# A minibinder against an AlpA family transcriptional regulator

The starting design was a 90-residue minibinder set against an AlpA family transcriptional regulator from Microvirga, whose sequence here may represent only one domain. All structures and binding outcomes below were estimated by computation, and none has been measured.

Target sequence: MSRREAHPTPVTYARFEIRPRRFLRREDAAFYIDVSPTKFDQMVADGRMPKPCRIDGCVRWDIRKLDMAADLISDPEEATNGREIEI

Starting binder sequence: GEVEILMSSVDVIEALRRFARAAGVRLRVPMAPGRTRMRISANGVRYASLRSDRWTDFPLPAPPRVEVNDPADAPDPDNRRYTVILPAAQ

Predicted structure:
């Protein structure tokens, strides 16, 4: 293979699209939270995760609501630390 | 300059896999769940979870080009698409 005539290295390009998703299907929402899909279903049922929305028959989770729910689980004091009520 | 993309860790992992494929490397990288800020610049890619100031660097051998593909059809910034073009490893 290392024969005569060094060719200029051909430049090849990778091309791909990054599309940030706002709505995730169940499997991706579970992965996003880092639990199994079965565990994710349980957390939705008990209110630790948001209910899905329906988009033309598709069931999707809003990532903004997933973030809010995850924040409450990971740091419950954060929900109260920035929130004080004076009477 | 620098392009910042806020997206799920799922989307960041997919993007990092494509960067790694283009660079011809295999890496283990830290990834927290939740939203992740990805910054793409001439120096490569770095990312941090939304509430962290700890950036993880993913250097690239050459600067990527990044184009926004659909700003006029999506007034919501969360609906933007980004086309990444970078030299691939031989």
């Amino acid at each position: 293979m290392s024969r005569r005539e060094a060719h200029p290295t051909p430049v090849t390009y990778a091309r791909f699209e990054i599309r940030p998703r706002r709505f995730l299907r169940r499997e991706d929402a579970a992965f996003y939270i880092d639990v199994s899909p079965t565990k994710f279903d349980q957390m939705v049922a008990d209110g630790r995760m948001p209910k899905p929305c329906r988009i033309d028959g598709c069931v999707r989770w809003d990532i903004r609501k997933l973030d809010m729910a995850a924040d409450l689980i990971s740091d419950p004091e954060e929900a109260t630390n920035g929130r004080e009520i004076e009477i | 300059g620098e392009v910042e993309i806020l997206m799920s860790s799922v989307d960041v992992i997919e993007a990092l896999r494509r960067f790694a494929r283009a660079a011809g490397v295999r890496l283990r990288v830290p990834m927290a769940p939740g939203r992740t800020r990805m910054r793409i610049s001439a120096n490569g890619v770095r990312y941090a979870s939304l509430r962290s100031d700890r950036w993880t660097d993913f250097p690239l051998p050459a600067p990527p080009r990044v184009e926004v593909n659909d700003p006029a059809d999506a007034p919501d910034p969360d609906n933007r698409r980004y086309t990444v073009i970078l030299p691939a490893a031989q």

The binder's final strand ran antiparallel to a target strand, with binder residues Y82, V84, L86 and A88 making backbone hydrogen bonds to target residues I18, F16, A14 and T12, respectively. Its first helix rested against the target's F16, I18 and F31, and its D11 formed a salt bridge with the target's R21. Binder residues P33, G34 and R35 lay by the end of the target helix that carries Y32.

## Round 1: T83N

The binder's T83, in the final strand, rested against the target's R15. With asparagine swapped in, the design was predicted to bind about as well as the starting one, which remained the running best.

N83 kept the contact with R15, while the binder's Q90 lost a hydrogen bond to the backbone of the target's P10. One small polar side chain apparently served as well as another here.

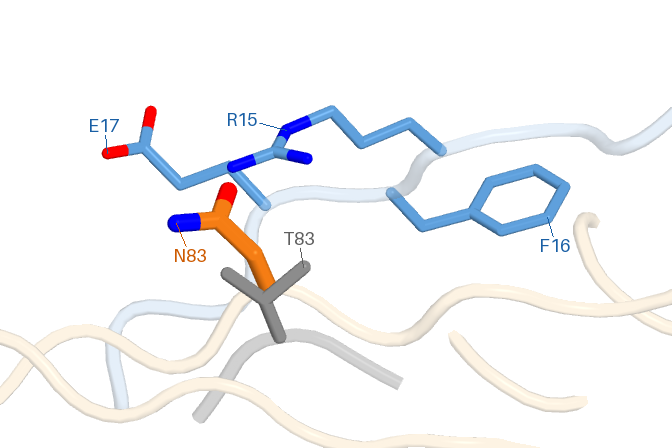
T83N beside the target's R15, F16 and E17, with the old side chain in gray, the new one in orange and target residues in blue. Throughout, dashed lines are the polar contacts of just the one model drawn; the text counts only contacts that most of the models share.

## Round 2: A88V

Just beyond the final strand, the binder's A88 touched the target's T12 and shared a backbone hydrogen bond with it. The valine variant showed a predicted gain in affinity and became the running best.

V88 preserved both interactions and also reached the target's Y13 and A14, while the binder's A32 picked up a contact with the target's T80. Valine offers more nonpolar surface and favors an extended backbone, so it may have secured the end of the strand pairing.

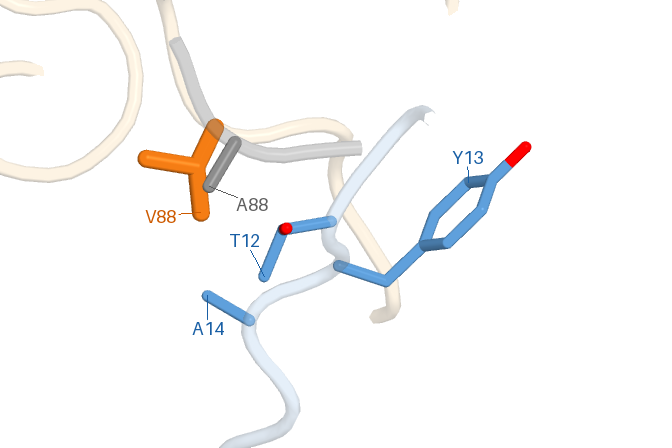
A88V with the target's T12, Y13 and A14.

## Round 3: L86V

The binder's L86 paired through its backbone with the target's A14 and leaned its side chain on the target's F16. On shortening it to valine, predicted binding was essentially unaffected, and the mutation was not kept.

V86 retained both interactions. Nearby contacts reshuffled, with the binder's F19 gaining the target's I18 as the binder's A15 lost it. Either aliphatic side chain seemed adequate against F16.

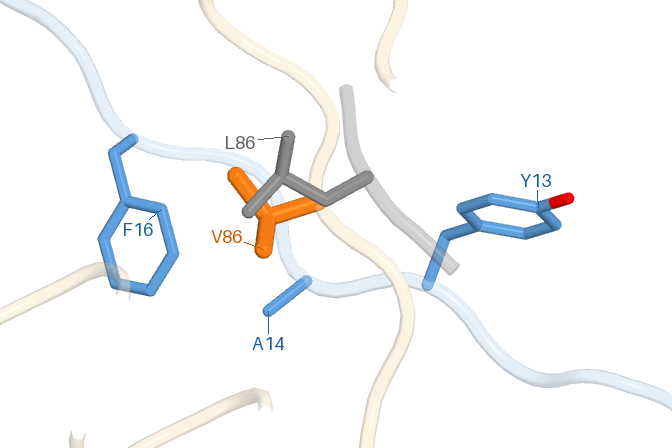
L86V with the target's Y13, A14 and F16.

## Round 4: R35I

The binder's R35, in its third strand, lay against the target's Y32 and I63 and hydrogen-bonded to Y32 through its backbone. It also formed a salt bridge with the target's D67, despite the like charge of the target's R64 nearby. Swapping in isoleucine left a design expected to bind more weakly, and arginine stayed.

The variant could not be placed on the target with confidence. Isoleucine has neither arginine's reach nor its charge, so loss of the D67 salt bridge was a plausible cause.

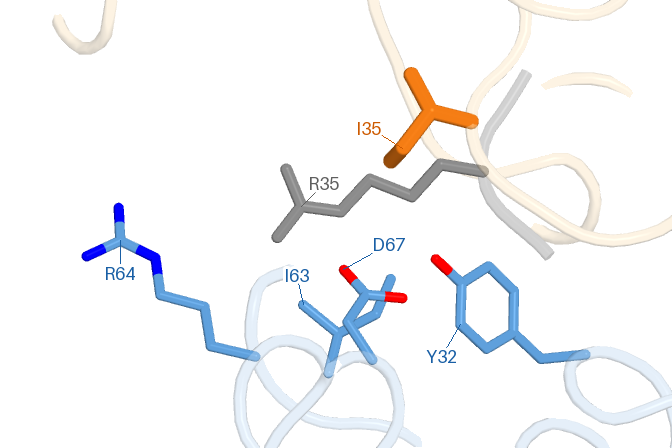
R35I with the target's Y32, I63, R64 and D67.

## Round 5: P87R

The binder's P87, at the end of the final strand, sat against the target's Y13. The computed effect of arginine there was strongly unfavorable, and the mutation was dropped.

No reliable bound arrangement emerged. Proline restricts the backbone and presents a compact ring that often stacks well on tyrosine, and a flexible, charged side chain may have sacrificed both advantages.

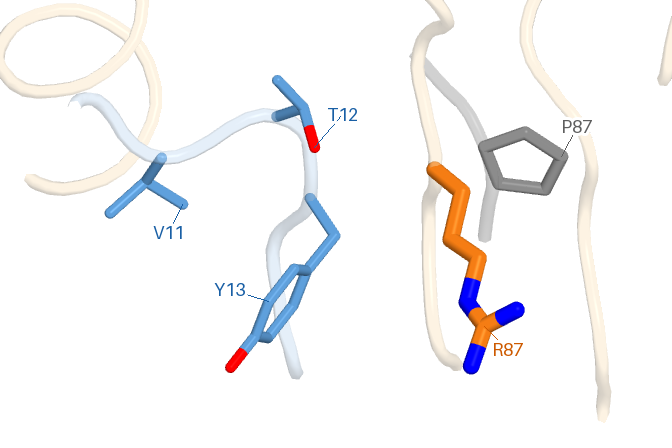
P87R with the target's V11, T12 and Y13.

## Round 6: R35W

Tryptophan replaced the binder's R35, which touched the target's Y32 and I63 and paired its charge with D67. The predicted outcome was a loss of affinity, so the running best stood.

W35 made hydrogen bonds to the target's Y32 and D67, but the salt bridge and the packing against Y32 and I63 were gone. The binder's I13 and R17 also lost touch with the target's I85 and I87, respectively. A neutral hydrogen bond to D67 appeared to be a poor substitute for a charge pair.

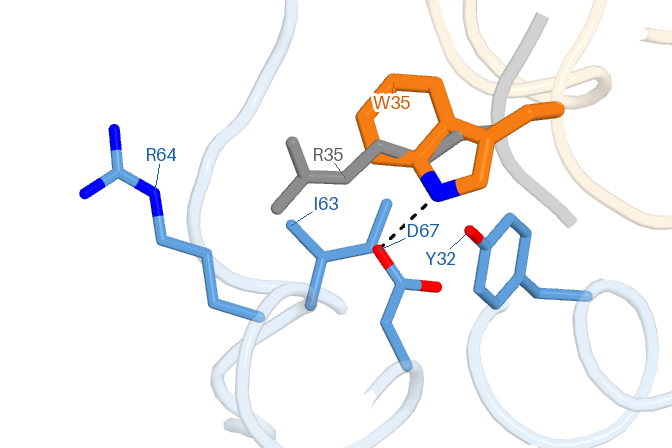
R35W with the target's Y32, I63, R64 and D67.

## Round 7: R35F

Phenylalanine was next tried in place of the binder's R35, beside the target's Y32, I63 and D67. With it swapped in, the design ended up a much weaker binder by prediction and was set aside.

Its position on the target was uncertain. A phenyl ring might suit tyrosine and isoleucine neighbors, but it offers an aspartate neither a positive charge nor a conventional hydrogen bond donor, which probably counted against it.

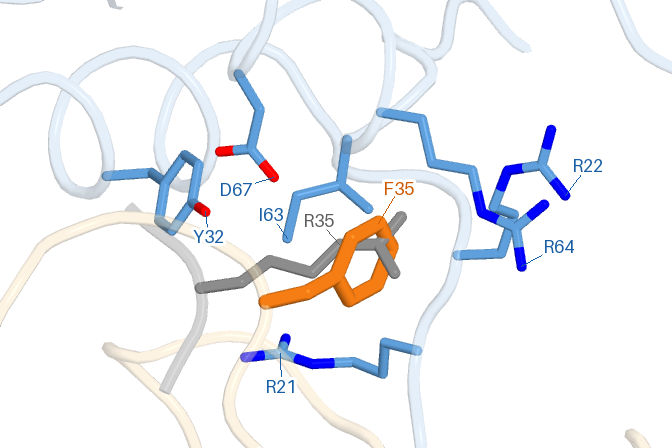
R35F with the target's R21, R22, Y32, I63, R64 and D67.

## Round 8: D78W

In the running best, the binder's loop residue D78 formed salt bridges with the target's R22 and R64. The tryptophan variant came out roughly level in predicted affinity and was not adopted.

W78 gave up both salt bridges and instead lay against the target's P20, R21, R22 and I63. Arginine can pair with an acid or pack against an aromatic ring, and the new surface contact may have offset the lost charge pairs.

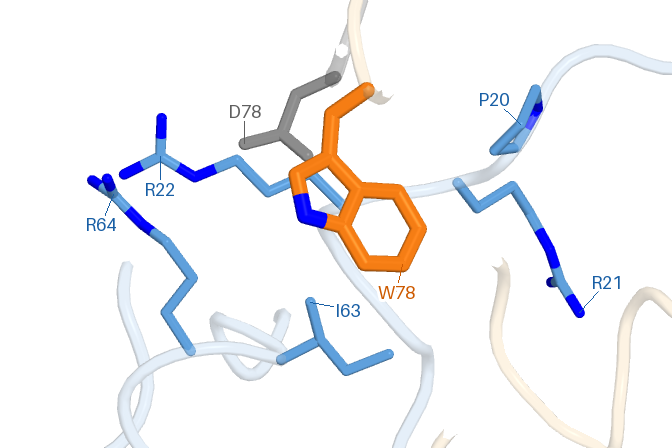
D78W with the target's P20, R21, R22, I63 and R64.

## Round 9: P87L

Leucine took the place of the binder's P87, the neighbor of the target's Y13. Modelled binding suffered, and proline was retained.

The resulting complex was too uncertain to interpret. Since a nonpolar replacement also fell short, charge alone was unlikely to explain the arginine result. Proline's shape or backbone restraint was the more likely common factor.

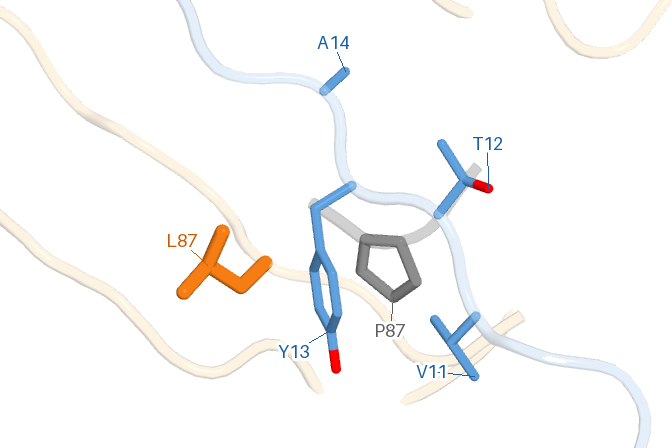
P87L, laid onto the earlier design's pose, with the target's V11, T12, Y13 and A14.

## Round 10: G34N

The binder's G34, in a loop, shared a backbone hydrogen bond with the target's Y32. Introducing asparagine left a design predicted to hold the target more weakly, and it was not carried forward.

No dependable binding geometry was found. Glycine permits close approach and unusual backbone angles, so a side chain may have crowded the site or distorted the loop.

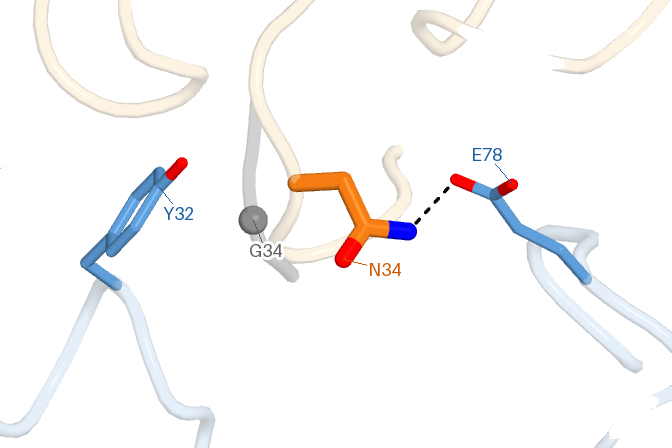
G34N with the target's Y32 and E78.

## Round 11: R35A

Alanine cut back the binder's R35, whose side chain met the target's Y32, I63 and D67. The estimated effect on binding was unfavorable, and the running best was unchanged.

A35 kept only the backbone hydrogen bond to Y32. A few nonpolar contacts appeared elsewhere and others vanished. Because alanine adds no bulk, the result suggested that the arginine side chain made a contribution of its own, and that crowding alone did not explain the other replacements.

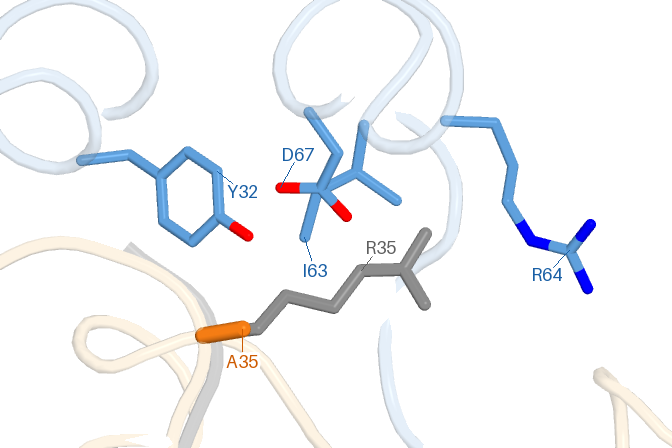
R35A with the target's Y32, I63, R64 and D67.

## Round 12: T83K

In the running best, the binder's T83 only grazed the target's R15 and F16. For lysine at this position, the predicted outcome was little change in affinity, and threonine stayed.

K83 merely brushed F16. As with asparagine, the side chain seemed to matter little, probably because it lay at the margin of the interface.

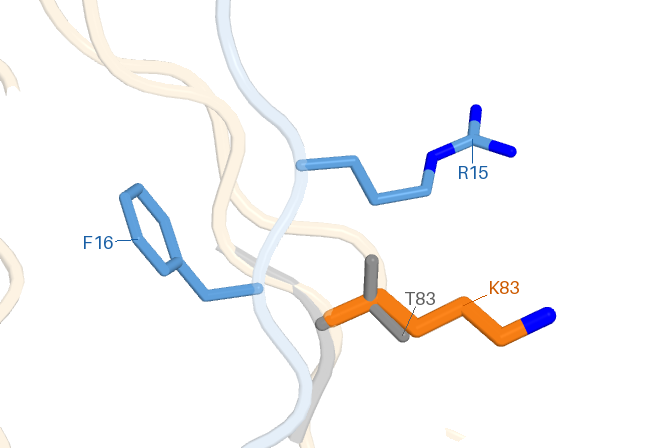
T83K with the target's R15 and F16.

## Round 13: R35N

Asparagine was substituted for the binder's R35, the partner of the target's Y32, I63 and D67. With this swap, the design was expected to bind far more weakly and was discarded.

It had no convincing placement on the target. Asparagine is polar but short and neutral. Every replacement tried here lacked a long, positively charged side chain, which could explain their shared direction, although the contacts did not explain why some cost more than others.

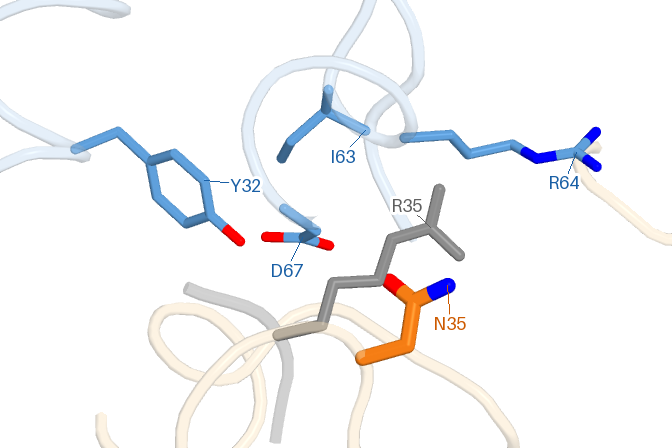
R35N with the target's Y32, I63, R64 and D67.

## Round 14: V29L

In the running best, V29 in the binder's second strand paired through its backbone with the target's I85 and touched the target's I87. The leucine variant had about the same predicted affinity and was not kept.

L29 made no persistent contact with the target, and the binder's R28 lost its hold on the target's E86. Meanwhile, the binder's E14 gained a salt bridge with the target's R21, though it also approached the like-charged D28. Gains and losses may have balanced.

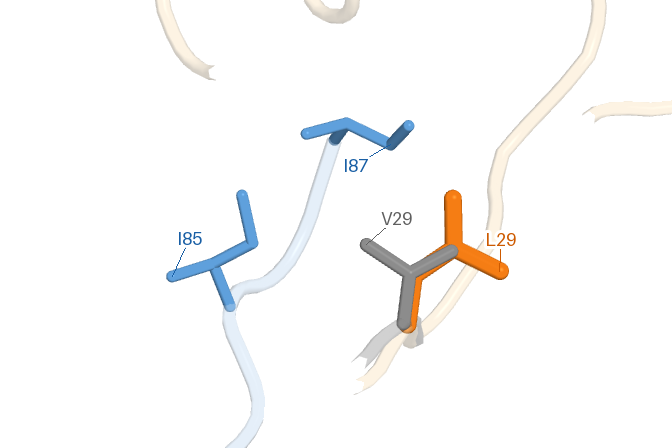
V29L with the target's I85 and I87.

## Round 15: I13V

The binder's I13, in the first helix, nestled against the target's F31 and I85. On its replacement by valine, predicted binding improved greatly, and the variant became the running best, with V88 retained.

V13 kept both contacts with one methylene group fewer. The binder's L16 now reached the target's I87, its E14 formed a salt bridge with the target's R21, and its D11 shifted its packing from R21 to the target's P20. The smaller side chain may have let the helix seat better. The E14 salt bridge was unlikely to be the whole reason, since it had also appeared with V29L.

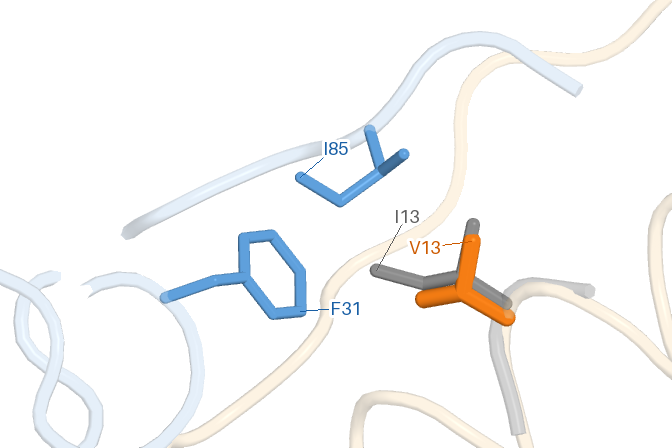
I13V with the target's F31 and I85.

## Round 16: F19L

Further along that helix, the binder's F19 rested on the target's F16. Swapping in leucine left a design predicted to bind more strongly, and it became the running best, carrying V13 and V88 as well.

L19 still touched F16. Elsewhere, the binder's A20 lost contact with the target's I87, and its R51 and E67 lost salt bridges to the target's D71 and R15. These changes did not account for the gain, though leucine may simply have fitted better beside the target's ring.

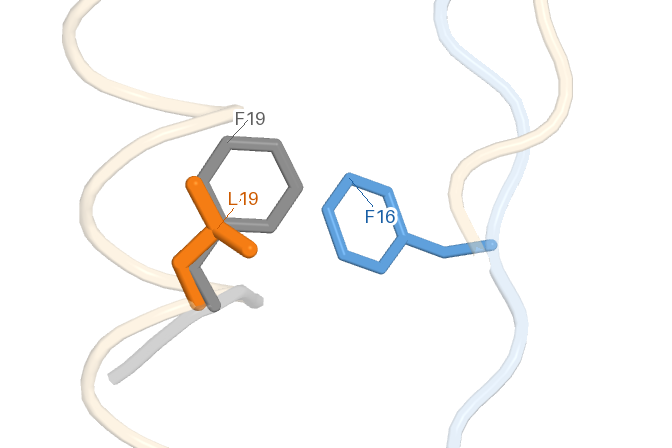
F19L with the target's F16.

## Round 17: P33I

The binder's loop residue P33 lay against the target's I33 and D34. The computed effect of isoleucine there was strongly unfavorable, and proline was kept.

The new isoleucine lost both contacts and only skimmed the target's Y32. The binder's M31 also lost a hydrogen bond to the target's R83, and its R35 no longer packed against Y32. Proline probably held the loop in a shape that positioned its neighbors.

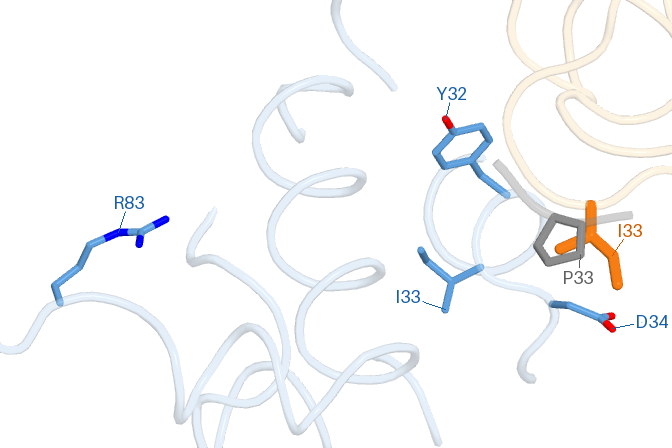
P33I with the target's Y32, I33, D34 and R83.

## The resulting design

The best design overall came from round 16 and combined A88V, I13V and F19L. It had a confidently modelled interface and was predicted to bind far better than the starting design.

Final binder sequence: GEVEILMSSVDVVEALRRLARAAGVRLRVPMAPGRTRMRISANGVRYASLRSDRWTDFPLPAPPRVEVNDPADAPDPDNRRYTVILPVAQ

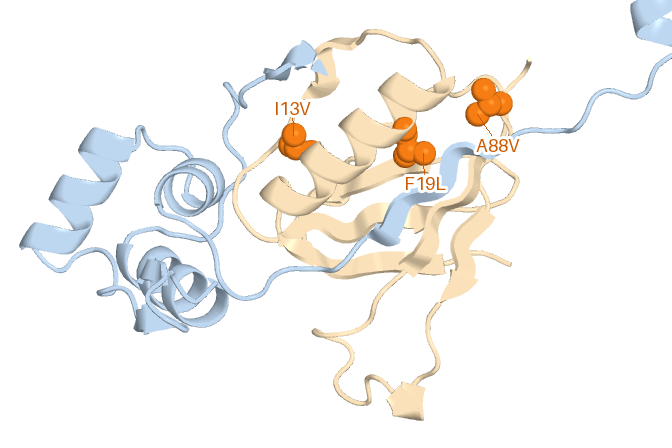
The whole final complex, with the target in pale blue, the binder in pale orange and the side chains that differ from the start as orange spheres.

## What the target wants from a binder

The predictions favored a binder that paired backbones with two target segments: binder residues 82 to 88 along the target's T12 to I18, and binder residues 27 to 31 along the target's R83 to I87. The binder's first helix covered the nonpolar surface formed by the target's F16, I18, F31, I85 and I87. Moderate aliphatic side chains were preferred, with valine over isoleucine at binder position 13, leucine over phenylalanine at 19, and valine over alanine at 88.

Around the target's Y32, the predictions favored the binder's P33, G34 and R35, with the arginine reaching the target's D67. They also favored the binder's P87 against the target's Y13. Binder positions 29, 78, 83 and 86 tolerated the substitutions tried, without a clear gain. The changes to avoid, by these predictions, were a neutral residue at 35, replacement of either proline or of the glycine, and extra bulk at 13 or 19.